The target is the ribosomal processing cysteine protease Prp from Bacillota.

Target sequence: MVKVKVERSHKEIVTIKIFDHAGYADAGQDLVCAGVSSISVGMMNALDLLVPETCIFQLKEAYVEIKTKQSNEKTLLLLEGMLVQLKTLQESYSSYITINDQEV

Starting nanobody, numbered sequentially along the chain: DVQLVESGGGLVQAGGSLRLSCAASGFRLRFYNMYWGRQAPGKGREWVSGIGALDGGPAYASSVKGRFTISRDNAKNTLYLQMNNLKPEDTALYYCARSFVLAPSLQYWGQGTQVTVSS

Predicted complex (target, then binder):
Amino acid sequence: MVKVKVERSHKEIVTIKIFDHAGYADAGQDLVCAGVSSISVGMMNALDLLVPETCIFQLKEAYVEIKTKQSNEKTLLLLEGMLVQLKTLQESYSSYITINDQEV
Amino acid sequence: DVQLVESGGGLVQAGGSLRLSCAASGFRLRFYNMYWGRQAPGKGREWVSGIGALDGGPAYASSVKGRFTISRDNAKNTLYLQMNNLKPEDTALYYCARSFVLAPSLQYWGQGTQVTVSS
């Protein structure tokens, strides 16, 4: 199961973490991992190209983290868009993705 | 289009060195796990070395550890393999590959560059 954790401060996204895939999962898990990978890499590219230097990325085994370094309207809009894409994927694969979105 | 183009192979005497390059286009290699593999004639593919996305550290097969060094230059979108103290058993087609951090089974491979080590 892919886990998404969204952390907010004063209602604004400050961190998106994606982690914990099922390793050698069945075909449904593979499709979800591919979808989540496409969304996360695509959004990291969008942040780098459209709003450079506004986020910090951390990537390691089965773990992707995007954290805001500088808060601005364009960066926050892109991050909300990323969350919408993840929720859209979750609607089709609800048993493979959990999303926890909380104020910290 | 996604492409990985290897270069820097050739004929070298045992004990020599070569530096392989893998030029990536159609994607930014910094966000992917990157690998070098090799295939000797009549043998299956062998994983040689990998380097993690962003600041992920290198890993090496035991057969090349201490002799080979993997690196990436994100500004040039290029992966490297420095091969020192080459041995005849290092003779193979060397190829680079990428995979997603969250989906390691989704791999894309280059066509390879030949390395031939004479005794």

All structures and outcomes here are computed predictions, and none has been tested in an experiment.

In the first step, if the binder takes phenylalanine in place of Leu102 and serine in place of Ala103, the template (the best design so far) is predicted to remain much the better binder. In CDR3, Leu102 rests against target Ile18, Ala62, Tyr63 and Val64, while Ala103 touches target Cys33. The variant cannot be placed reliably on the target. An aromatic ring may crowd the leucine's site, but this step alone cannot separate the two mutations.

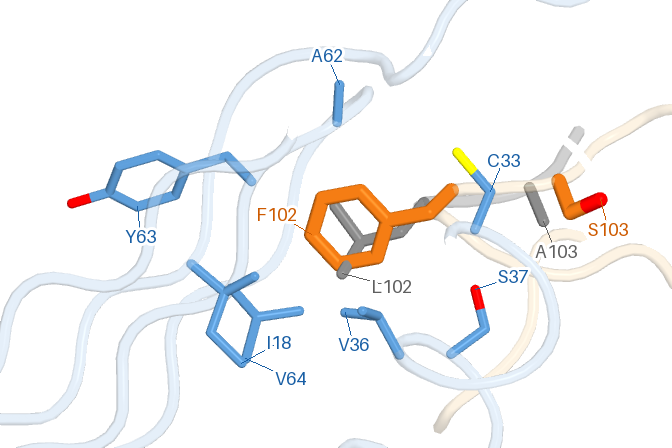
Phenylalanine in place of Leu102 and serine in place of Ala103 near target Ile18, Cys33 and Val64, with old side chains gray, new ones orange and target residues blue. Throughout, dashed lines are the polar contacts of just the one model drawn; the discussion ignores those that don't recur across predictions.

With tryptophan in place of Tyr32 and histidine in place of Phe100, the binder shows a large predicted loss in affinity relative to the template. Both original rings, from CDR1 and CDR3 respectively, lie against Val41 on a target helix, and Phe100 also meets target Ser37. No dependable binding geometry emerges for the variant. The larger indole, the more polar imidazole or both may spoil the shared cover over the valine.

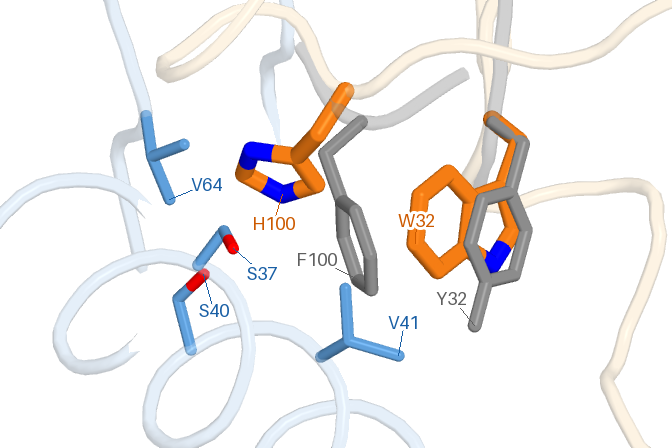
Tryptophan in place of Tyr32 and histidine in place of Phe100, with target Ser37, Ser40 and Val41.

Putting valine in place of Ala53 and isoleucine in place of Val101 shifts predicted binding very unfavorably. Binder Ala53 in CDR2 and Val101 in CDR3 converge on Leu59 in a target strand. Both mutations keep the hydrophobic character and add bulk, so space around this leucine may be tight, although the new contacts are too uncertain to confirm it.

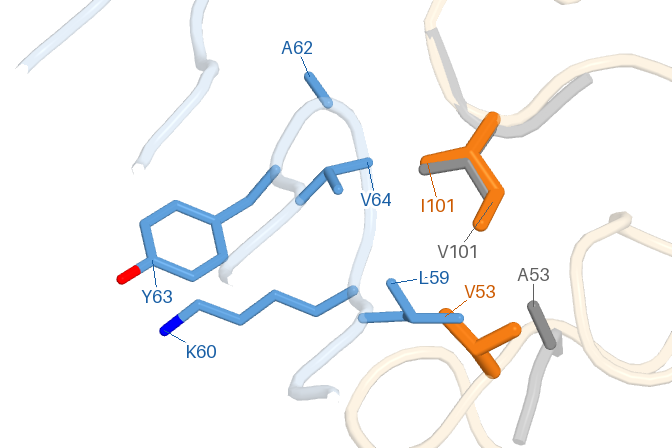
Valine in place of Ala53 and isoleucine in place of Val101, with target Leu59 and Val64.

Proline in place of Leu102 seems, in the model, strongly unfavorable to binding. The leucine reaches target Ile18 and the stretch from Ala62 to Val64, whereas the variant has no convincing placement. Proline offers less reach and restricts the backbone, so it probably leaves this site underfilled and may also distort CDR3.

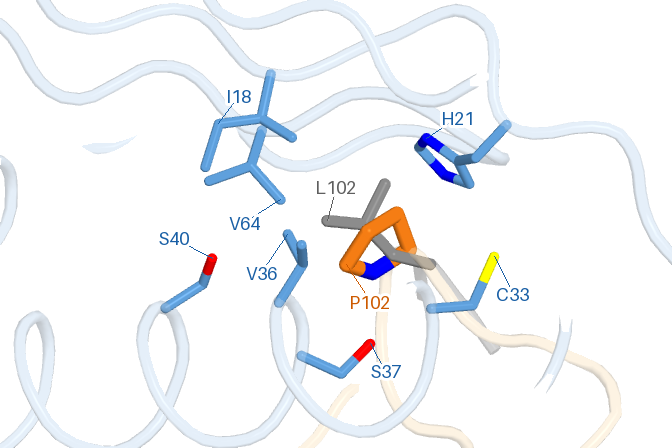
Proline in place of Leu102, with target Ile18, Val36 and Val64.

If the binder receives glutamate in place of Val101 and tyrosine in place of Pro104, the template is expected to be the better binder by a wide margin. Val101 lies against target Leu59, and Pro104 only grazes target His21. The variant's position is unresolved. A charge beside the target leucine could be costly, as could losing a proline that may shape the loop.

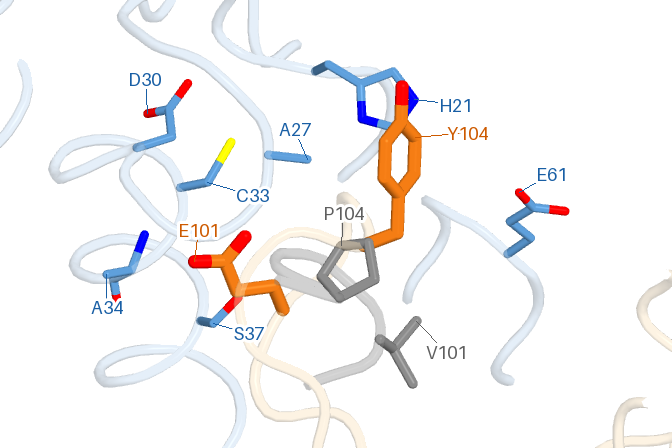
Glutamate in place of Val101 and tyrosine in place of Pro104, with target His21, Cys33 and Glu61.

With serine in place of Ala103 alone, the binder shows approximate parity with the template in predicted affinity. The serine keeps the contact with target Cys33 and adds hydrogen bonds to that residue's backbone and to target Ser37, while binder Leu54 loses contact with target Gln58. The new bonds may only repay the cost of removing water from the hydroxyl. The mutation is not kept, but its neutrality suggests that the loss in the first step depends on the phenylalanine at binder position 102.

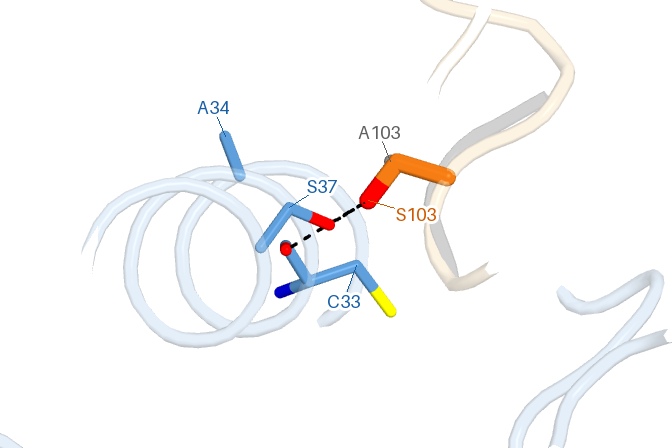
Serine in place of Ala103, with target Cys33, Ala34 and Ser37.

Introducing arginine in place of Phe31 and isoleucine in place of Leu102 shifts modelled binding sharply for the worse. Binder Phe31 spans Met44 and Asn45 on the target helix and Phe57 on a target strand, while Leu102 occupies the site by target Ile18 and Val64. No trustworthy contacts are available for the variant. Arginine brings charge to a largely nonpolar patch, and isoleucine branches closer to the backbone than leucine; either could impair the fit.

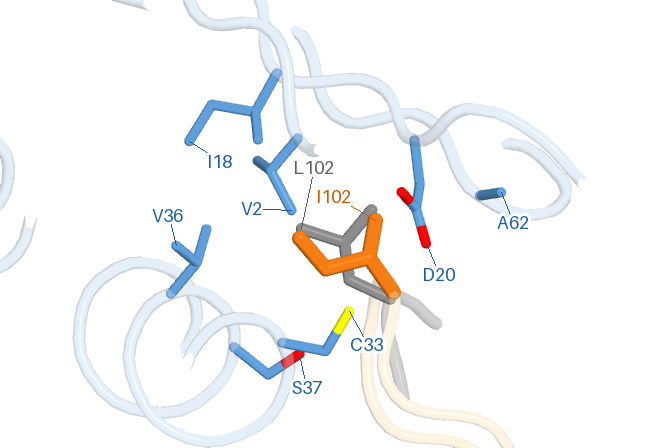
Isoleucine in place of Leu102, with target Ile18, Val36 and Ala62.

Aspartate in place of Arg28 appears highly unfavorable to predicted binding. This CDR1 arginine lies along target Asp48 and forms a salt bridge with it. The variant cannot be positioned with confidence, but a likely explanation is that the charge reversal removes the bridge and brings two carboxylates near each other.

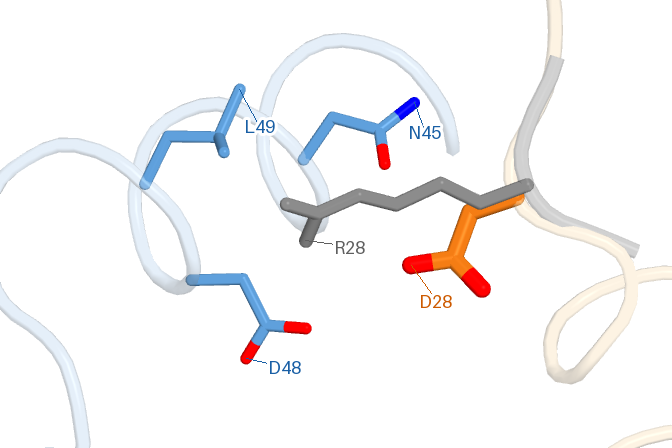
Aspartate in place of Arg28, laid onto the earlier design's pose, with target Asn45, Asp48 and Leu49.

If tyrosine goes in place of Phe31 and methionine in place of Phe100, the template is predicted to stay far ahead as a binder. Binder Phe31 covers target Met44, Asn45 and Phe57, and binder Phe100 covers target Ser37 and Val41. Where their replacements sit is uncertain. Burying a hydroxyl and exchanging a flat ring for a flexible chain are both plausible costs, which this pair cannot distinguish.

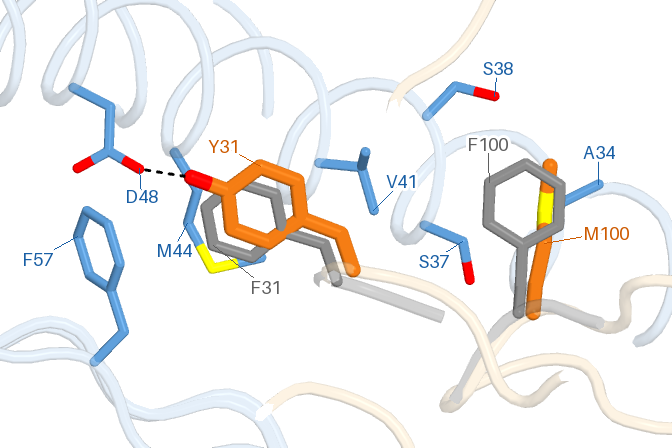
Tyrosine in place of Phe31 and methionine in place of Phe100, with target Ser37, Val41, Met44 and Phe57.

With aspartate in place of Gly57 and leucine in place of Gln107, the binder shows a predicted gain in affinity over the template. Neither binder position, in CDR2 and CDR3 respectively, touches the target consistently before or after the change. Their contacts therefore do not explain the gain, and neither mutation can be credited alone. Both are carried forward in the new template.

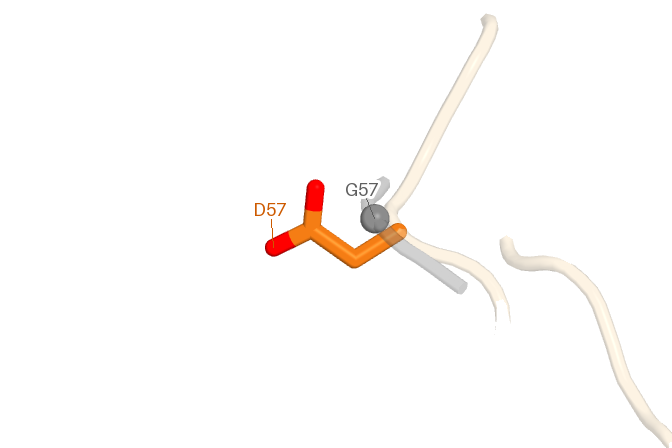
Aspartate in place of binder Gly57, with no target residue close enough to be drawn.

Putting threonine in place of Arg28 and serine in place of Ala103 moves computed binding steeply downward. In the current template, Arg28 bridges to target Asp48, hydrogen bonds to target Asn45 and leans on target Leu49, while Ala103 still touches target Cys33. The variant yields no reliable complex. Because the serine is about neutral in the earlier template, suspicion falls on the short, uncharged threonine, although it is not tested alone.

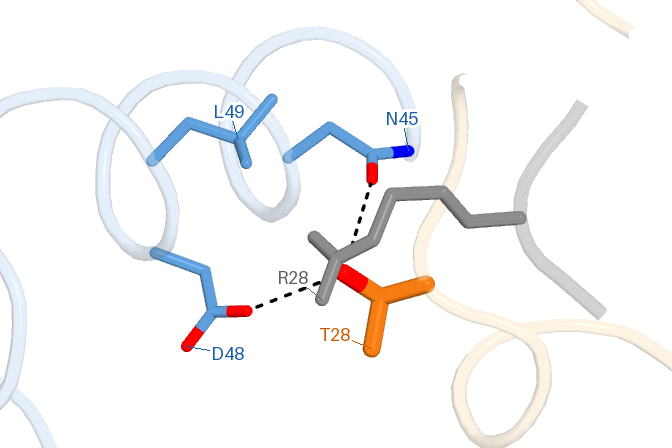
Threonine in place of Arg28, with target Asn45, Asp48 and Leu49.

Serine in place of Leu102 seems very unfavorable to binding in the prediction. The leucine's contacts with target Ile18, Ala62, Tyr63 and Val64 give way to an undetermined arrangement. A small polar side chain probably cannot fill this mostly hydrophobic site. Together with the proline variant and the pairs containing phenylalanine or isoleucine, this suggests that shape matters here as well as hydrophobicity.

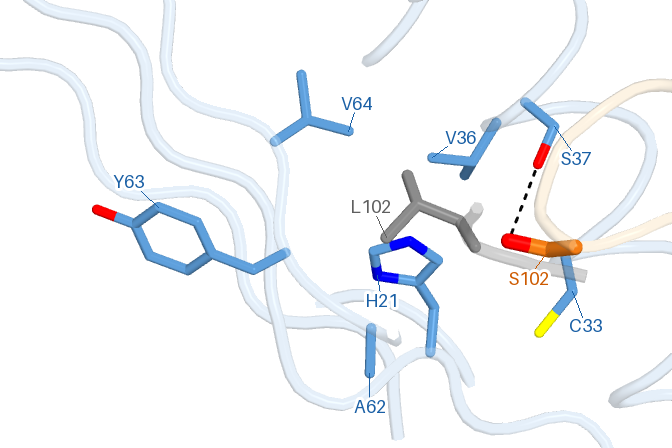
Serine in place of Leu102, with target Ala62, Tyr63 and Val64.

If the binder takes lysine in place of Arg30, the template is predicted to be outperformed. Lysine preserves the salt bridge from CDR1 to target Asp48. Elsewhere, binder Phe31 gains contact with target Leu59 and binder Val101 with target Val64, while binder Leu54 parts from target Gln58. The smaller charged group may let the loops settle closer to these hydrophobic strand residues. This variant becomes the template.

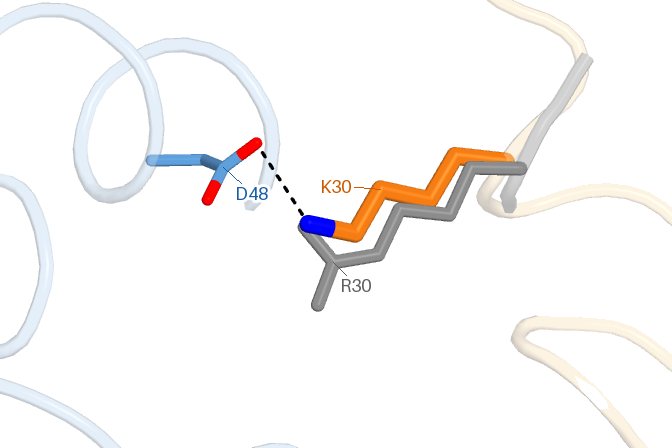
Lysine in place of Arg30, with target Asp48.

With leucine in place of Phe100, the binder shows a large loss in computed affinity. The leucine keeps the contact with target Ser37 but no longer reaches target Val41. Binder Leu102 now also touches Ser37, yet the recently gained contacts of binder Phe31 and Val101 with target Leu59 and Val64 disappear. The broad ring probably both covers the helix and helps seat the neighboring side chains.

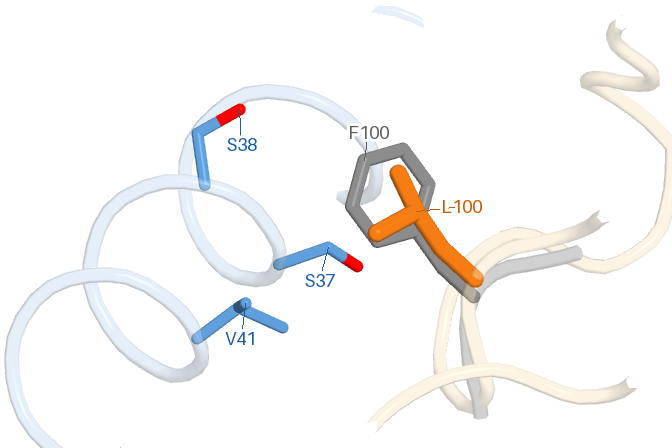
Leucine in place of Phe100, with target Ser37, Ser38 and Val41.

Tyrosine in place of Arg28, when introduced into the template, shifts predicted binding unfavorably. The ring retains contact with target Leu49 but gives up the salt bridge to target Asp48 and the hydrogen bond to target Asn45. Binder Val101 also loses touch with target Val64. The remaining nonpolar contact may explain why the loss is milder than in the aspartate and threonine steps, although those start from different templates.

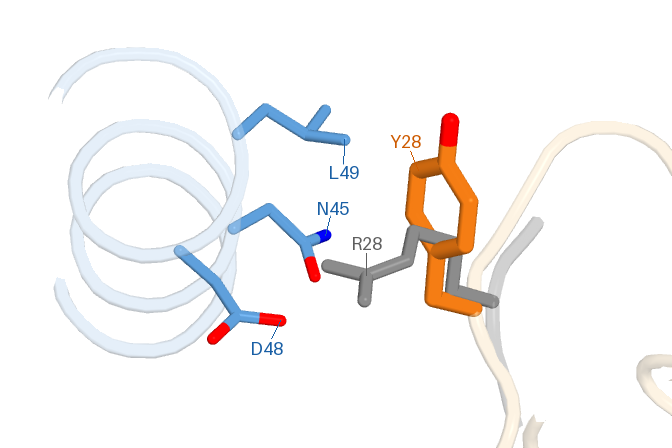
Tyrosine in place of Arg28, with target Asn45, Asp48 and Leu49.

Tryptophan in place of Leu54 appears strongly unfavorable to modelled binding. Either side chain at this CDR2 position meets target Phe57 and Leu59, but with tryptophan present, binder Phe31 no longer touches that leucine. The bulky indole may displace the adjacent loop, though so small a change in contacts does not fully explain the size of the loss.

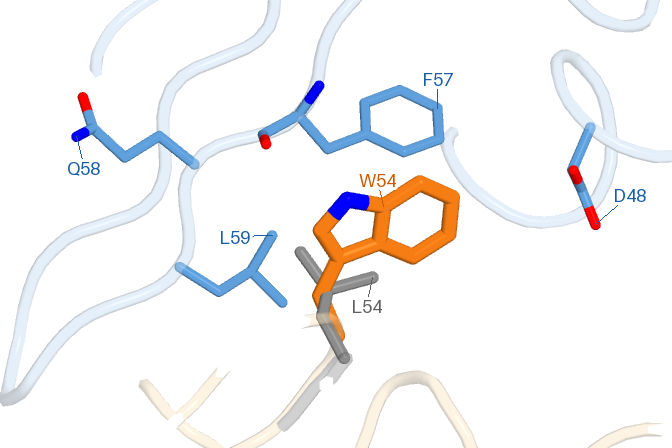
Tryptophan in place of Leu54, with target Phe57, Gln58 and Leu59.

The best design overall carries lysine in place of Arg30, aspartate in place of Gly57 and leucine in place of Gln107. It is predicted to bind far better than the starting nanobody, and its interface is modelled with moderate confidence.

Final sequence: DVQLVESGGGLVQAGGSLRLSCAASGFRLKFYNMYWGRQAPGKGREWVSGIGALDGDPAYASSVKGRFTISRDNAKNTLYLQMNNLKPEDTALYYCARSFVLAPSLLYWGQGTQVTVSS

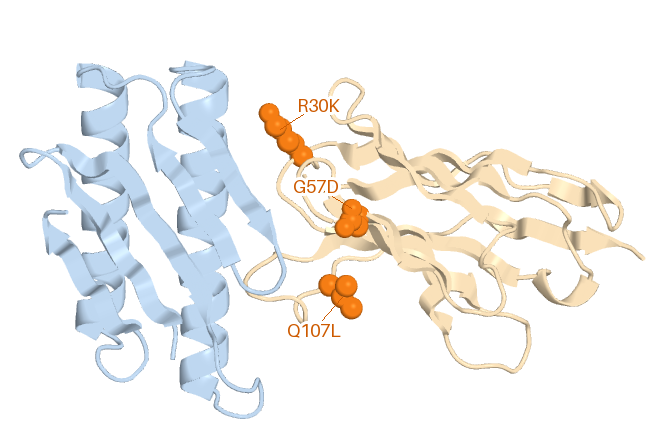
The whole final complex, with the target pale blue, the binder pale orange and the side chains that differ from the start as orange spheres.

Against Prp, the predictions favor positive charge beside target Asp48 and closely fitted hydrophobic side chains across the neighboring helix and strands. The charge comes from CDR1, where arginine is preferred at binder position 28, also reaching target Asn45 and Leu49, and lysine at position 30. The clearest hydrophobic preferences are binder Phe100 over target Val41, Leu102 by target Ile18 and Val64, and Leu54 against target Phe57 and Leu59. Keeping the binder's aromatic Phe31 and Tyr32 and its compact Ala53 and Val101 is also favored, though only on the evidence of paired mutations. Binder Asp57 and Leu107 are favored as a pair despite making no lasting contact, and position 103 accepts alanine or serine.

The predictions argue against removing or reversing the charge at binder position 28, trading the ring at 100 for leucine, replacing the leucine at 102, or enlarging 54 to tryptophan. At the hydrophobic positions they favor an exact fit, since even substitutions that keep the nonpolar character can carry a large predicted cost.